# Side-chain changes in a minibinder against an RCK domain protein

The target is an RCK N-terminal domain-containing protein from Paenibacillaceae, possibly a single domain of it.

Target sequence: MNKHENVILVSAPNLRGEQFVRALLHRHIPFAAIVNNEQEYERLLGLGVETIIAVDTSDEGVWPAAPDIGIGRVYLFERSLNQICRYLLICRKWSNNPIYVITEQVRPKLMYRGLGANYVIYASGQDSNFLITDEMTDHESTGEDDTK

Starting minibinder: GLTFDFDVSLEGPNASDAVKKRLKELKKKYEKKAKTVPPKNFIKLLWDLADEVFRETGYTALFDVYVTN

Predicted complex (target, then binder):
Amino acid sequence: MNKHENVILVSAPNLRGEQFVRALLHRHIPFAAIVNNEQEYERLLGLGVETIIAVDTSDEGVWPAAPDIGIGRVYLFERSLNQICRYLLICRKWSNNPIYVITEQVRPKLMYRGLGANYVIYASGQDSNFLITDEMTDHESTGEDDTK
Amino acid sequence: GLTFDFDVSLEGPNASDAVKKRLKELKKKYEKKAKTVPPKNFIKLLWDLADEVFRETGYTALFDVYVTN
């Protein structure tokens, strides 16, 4: 049983995912990022992401080891079908916590769900703020005004 | 602004007809609630639905969510 609060895991390979990461950083919500290439690693490092987990998704016979941190909710933004399918398989092996897939493409529902997605969000436009709930932010602000 | 719609299903096969009927009732209840919540609260509403489905039926709810402008 994990006694520590689990952290959000994010794959942010596109502009919508980057907007989500920037929102998490702005609101000081803890998270880790998952990447499978150097370009994304360097981009997220430049945005100020402190915890970046690099995995090798190119070898189907090798499963990346789970990180030493507790994984909470997982948000996977789709850039390509191959990348998101590999991330789904990897992340489902790491954790039973909810996995959100955010995609602009309409695909057969069984594809994402069969790989372990709990929420498949078909969204247009760049707005990802609806994914950040008041519960994620309310813990930081709840006690500040009670002293007066 | 943003418009939200959703479908809900159960993880795994072979839910009884009674469970499927209850899921339909719960879906209708939450669709009505969804008309009155702001976008930032929509995901939390689905968490509440998933919790109620699990408590009443023992099944894990799965969602497809459609977000449009």

The site centers on the target strand from Tyr119 to Ser124, which pairs with the binder's second strand. Nearby lie the target's hydrophobic Phe130 and Leu131 and its basic Arg73, Lys109 and Arg113. All structures and binding changes here are computed, not measured. Each variant is compared with its parent, the best design so far.

## Phenylalanine 63 to glutamate

Binder Phe63 rests against target Tyr119 and forms backbone hydrogen bonds with Asn118 and Val120. Can glutamate stand in?

Result: The change is predicted to destabilize the complex greatly, and no reliable binding arrangement emerges. The strand pairing may need ring packing that a carboxylate cannot supply.

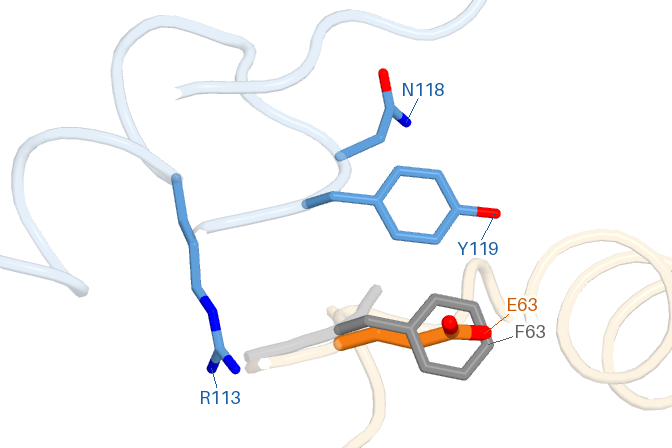
Phenylalanine 63 to glutamate near target Asn118 and Tyr119, with the old side chain gray, the new orange and target residues blue. These views use one predicted model apiece and draw its polar contacts as dashes; the discussion ignores those that don't recur across predictions.

## Phenylalanine 63 to leucine

What if leucine takes the same place against target Tyr119?

Result: The predicted effect is strongly negative, again without a trustworthy docked structure. Hydrophobicity alone seems insufficient, so the ring's shape probably matters.

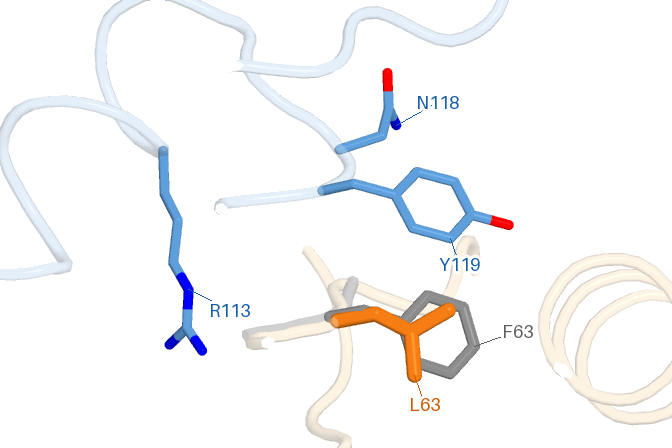
Phenylalanine 63 to leucine, with target Arg113, Asn118 and Tyr119.

## Phenylalanine 4 to alanine

Binder Phe4, in the first strand, lies against target Phe130. What does trimming it do?

Result: The variant underperforms in silico. Alanine makes no lasting target contact, and the lost aromatic packing apparently outweighs a new hydrogen bond between binder Val67 and target Ser124.

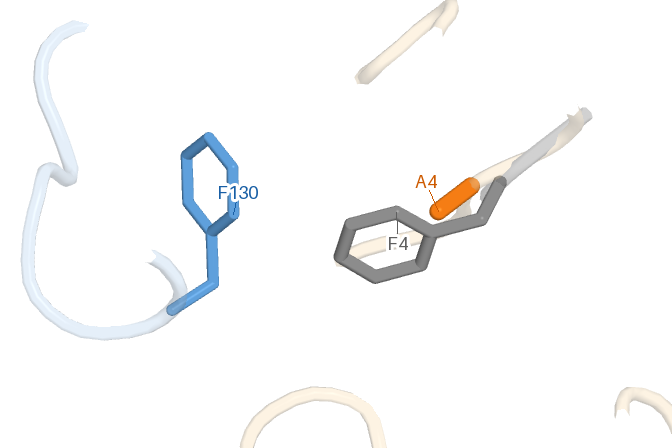
Phenylalanine 4 to alanine, with target Phe130.

## Isoleucine 43 to methionine

From the second helix, binder Ile43 touches target Phe130, Leu131 and Thr133. How does an unbranched chain fare?

Result: The change is predicted to stabilize the complex and is carried forward. Methionine gives up Thr133 but keeps Phe130 and Leu131 and reaches Tyr100 and Tyr119, while binder Trp47 also gains Tyr119. A longer, flexible chain likely fills this aromatic-lined space better.

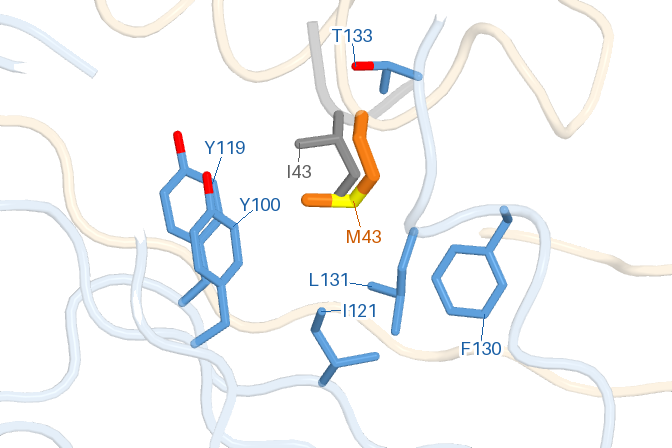
Isoleucine 43 to methionine, with target Tyr100, Tyr119, Phe130 and Leu131.

## Valine 67 to methionine

Binder Val67 pairs its backbone with target Tyr122 and Ser124 and contacts Ala123 and Phe130. What does methionine do here?

Result: It is computed to be unfavorable. Methionine retains those contacts and adds Asp127, but binder Leu2 loses Phe130. The longer chain may crowd its neighbor, and valine generally suits strands better.

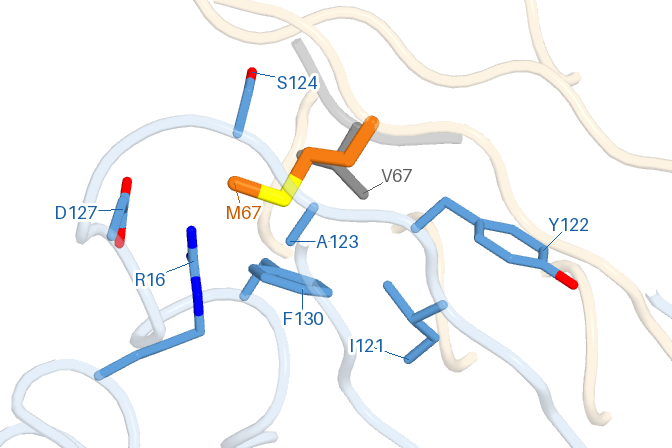
Valine 67 to methionine, with target Ala123, Asp127 and Phe130.

## Serine 9 to threonine

Binder Ser9, in the first strand, hydrogen-bonds to target Arg113. Does an added methyl group matter?

Result: The predicted effect is about neutral, and the parent stays. Threonine makes the same bond, so either hydroxyl seems to serve.

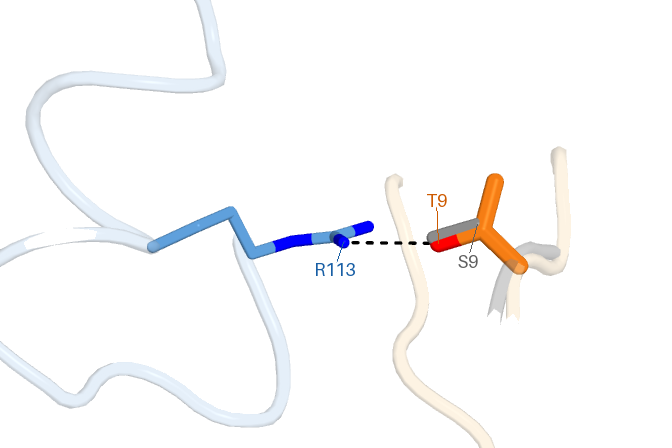
Serine 9 to threonine, with target Arg113.

## Aspartate 64 to leucine

Binder Asp64, in the pairing strand, touches target Lys109 and Tyr122 and forms a salt bridge with Arg113. What happens with leucine?

Result: The variant underperforms badly in silico. Leucine contacts only Val120, and binder Met43 loses Leu131. Removing a negative charge beside two basic residues is the likely cost.

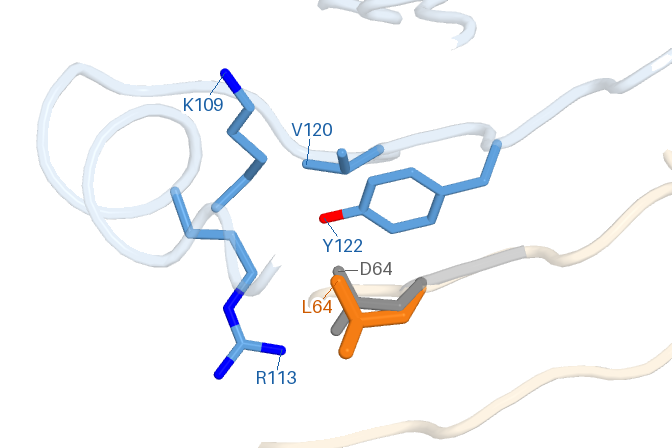
Aspartate 64 to leucine, with target Lys109, Arg113, Val120 and Tyr122.

## Tryptophan 47 to valine and phenylalanine 63 to tryptophan

Binder Trp47, in the second helix, contacts target Arg73, Tyr119, Thr133 and Glu135 and hydrogen-bonds to Tyr100. Phe63 also meets Tyr119. What if the first shrinks and the second grows?

Result: The pair is computed to be highly unfavorable, leaving no dependable model of the complex. Position 63 has already proved sensitive, but either change could be responsible.

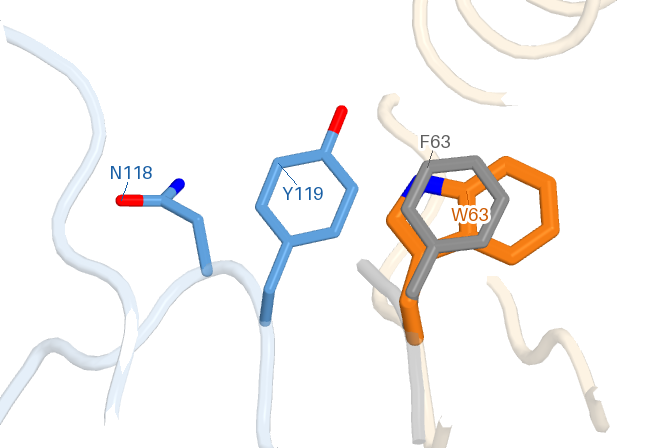
Phenylalanine 63 to tryptophan, with target Asn118 and Tyr119.

## Aspartate 7 to glutamate and alanine 50 to methionine

In the parent, binder Asp7 in the first strand only grazes target Lys109, as Ala50 in the second helix does Tyr119. What do longer side chains bring?

Result: The predicted effect is negative. Glu7 has no persistent contact, Met50 still only brushes Tyr119, and binder Trp47 loses Tyr100, Tyr119 and Thr133. Met50 might displace Trp47, though neither change is tested alone.

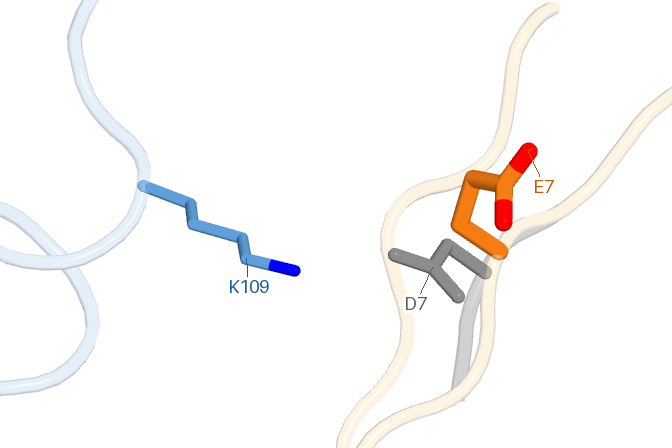
Aspartate 7 to glutamate, with target Lys109.

## Proline 39 to tryptophan

Binder Pro39, in the second helix, makes glancing contact with target Phe130. How does a large ring do here?

Result: The change is predicted to destabilize the complex. Tryptophan reaches Ile121, Phe130 and Leu131, but binder Met43 loses the latter two and Trp47 loses Thr133. The ring seems to compete for surface already covered.

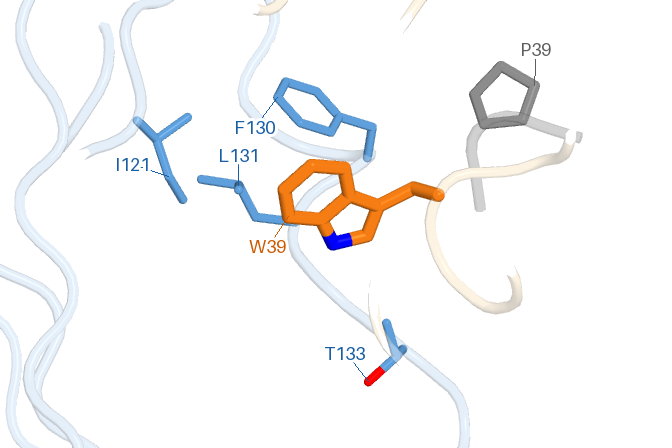
Proline 39 to tryptophan, with target Ile121, Phe130 and Leu131.

## Leucine 2 to lysine

Binder Leu2, in a loop, sits against target Asp127 and Phe130. How does a positive charge compare?

Result: The variant underperforms in silico. Lysine forms a salt bridge with Asp127 but loses Phe130. An ion pair probably repays less here than covering the hydrophobic ring.

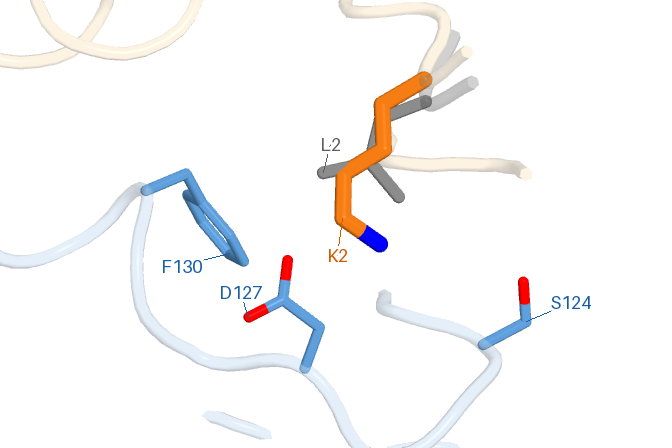
Leucine 2 to lysine, with target Asp127 and Phe130.

## Tryptophan 47 to glutamine

Binder Trp47 spans target Arg73, Tyr119, Thr133 and Glu135 and bonds to Tyr100. What follows from a smaller, polar side chain?

Result: The change is computed to be favorable, and the variant becomes the parent. Glutamine hydrogen-bonds to Arg73 and Tyr100, although the ring's packing goes and binder Leu46 loses Tyr119. This polar patch appears to value hydrogen bonding above bulk.

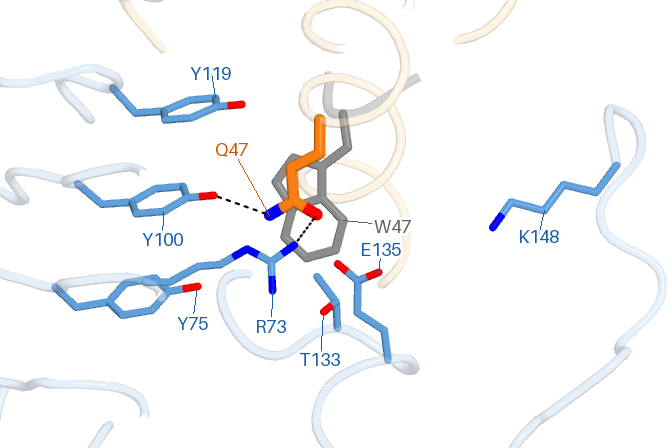
Tryptophan 47 to glutamine, with target Arg73, Tyr100, Tyr119 and Glu135.

## Tyrosine 66 to leucine

Binder Tyr66, in the pairing strand, leans on target Tyr122 and hydrogen-bonds to Lys109. What does leucine do in its place?

Result: Predicted binding is essentially unchanged, so the parent stays. Leucine scarcely reaches Tyr122, binder Lys44 loses packing against Glu135, and Leu46 regains Tyr119. Either tyrosine contributes little or these shifts cancel.

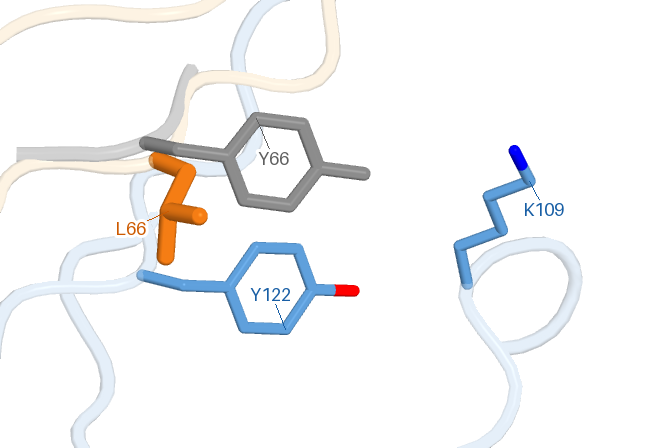
Tyrosine 66 to leucine, with target Lys109 and Tyr122.

## Leucine 62 to phenylalanine

Binder Leu62, also in that strand, now lies against target Arg113. Does a ring make a difference?

Result: The variant roughly matches its parent in silico and is not kept. Phenylalanine adds Ala117 and Asn118, and binder Asp64 bonds to Tyr122, but these contacts apparently bring little.

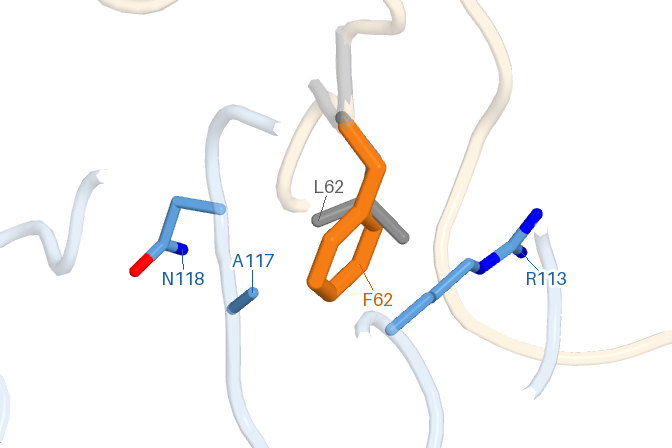
Leucine 62 to phenylalanine, with target Arg113, Ala117 and Asn118.

## Leucine 10 to phenylalanine and leucine 62 to phenylalanine

Binder Leu10, in the first strand, has no regular target contact, while Leu62 touches Arg113. What if both become rings?

Result: The predicted effect is positive, and both changes are kept. Phe62 contacts Arg113 and Asn118, binder Glu11 gains a salt bridge with Arg113, and Asp64 loses its packing on Lys109. Phe10 still makes no lasting target contact. Since Phe62 alone is neutral, Phe10 may help indirectly by repositioning its strand, perhaps only together with Phe62.

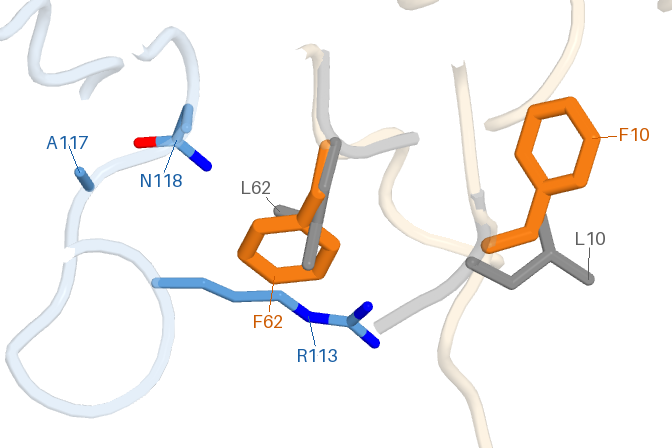
Leucines 10 and 62 to phenylalanine, with target Arg113, Ala117 and Asn118.

## Lysine 44 to phenylalanine and glutamine 47 to arginine

On the second helix, binder Lys44 forms a salt bridge with target Glu135, while Gln47 touches Arg73 and bonds to Tyr100. How does this pair of changes fare?

Result: Together they are predicted to destabilize the complex. Phe44 finds no steady partner, and Arg47 puts a positive charge near Arg73. The lost salt bridge, the repulsion or both could be responsible.

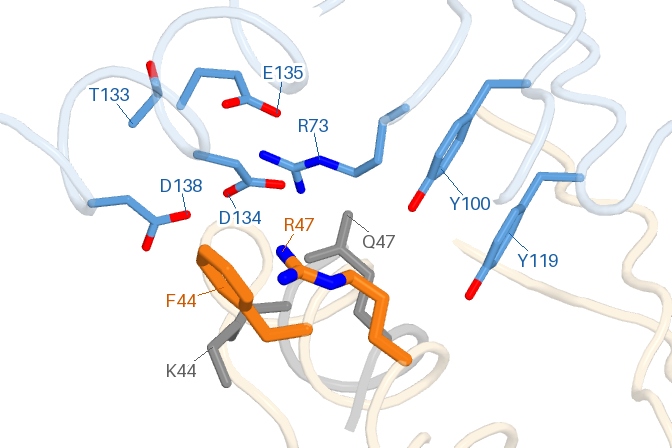
Lysine 44 to phenylalanine and glutamine 47 to arginine, with target Arg73, Tyr100 and Glu135.

## What this target wants from a binder

The best design carries Phe10, Met43, Gln47 and Phe62. It greatly outperforms the start in silico, and its interface is modelled with confidence.

Final sequence: GLTFDFDVSFEGPNASDAVKKRLKELKKKYEKKAKTVPPKNFMKLLQDLADEVFRETGYTAFFDVYVTN

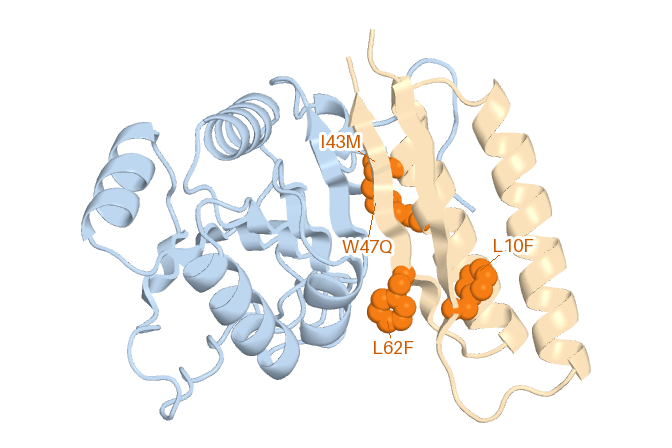
The final complex, with the target pale blue, the binder pale orange and changed side chains as orange spheres.

The predictions favor a binder strand, Phe63 through Val67, paired with the target's backbone, with phenylalanine at 63 against target Tyr119 and compact valine at 67. They favor aspartate over leucine at 64, near the target's basic residues, although in the final model it is binder Glu11 that forms the salt bridge with Arg113.

Target Phe130 is best covered by hydrophobic binder side chains: Leu2, Phe4 and a flexible Met43 that also reaches Tyr100 and Tyr119. Beside target Arg73, neutral, hydrogen-bonding glutamine is preferred at binder position 47, with Lys44 retained opposite Glu135. Phenylalanines at 10 and 62 are favored as a pair, while positions 9 and 66 tolerate the alternatives tried.

The predictions argue against replacing Phe63, uncovering target Phe130, or adding bulk at 39 or 67 that disturbs neighboring contacts. A positive charge facing Arg73 is probably also best avoided.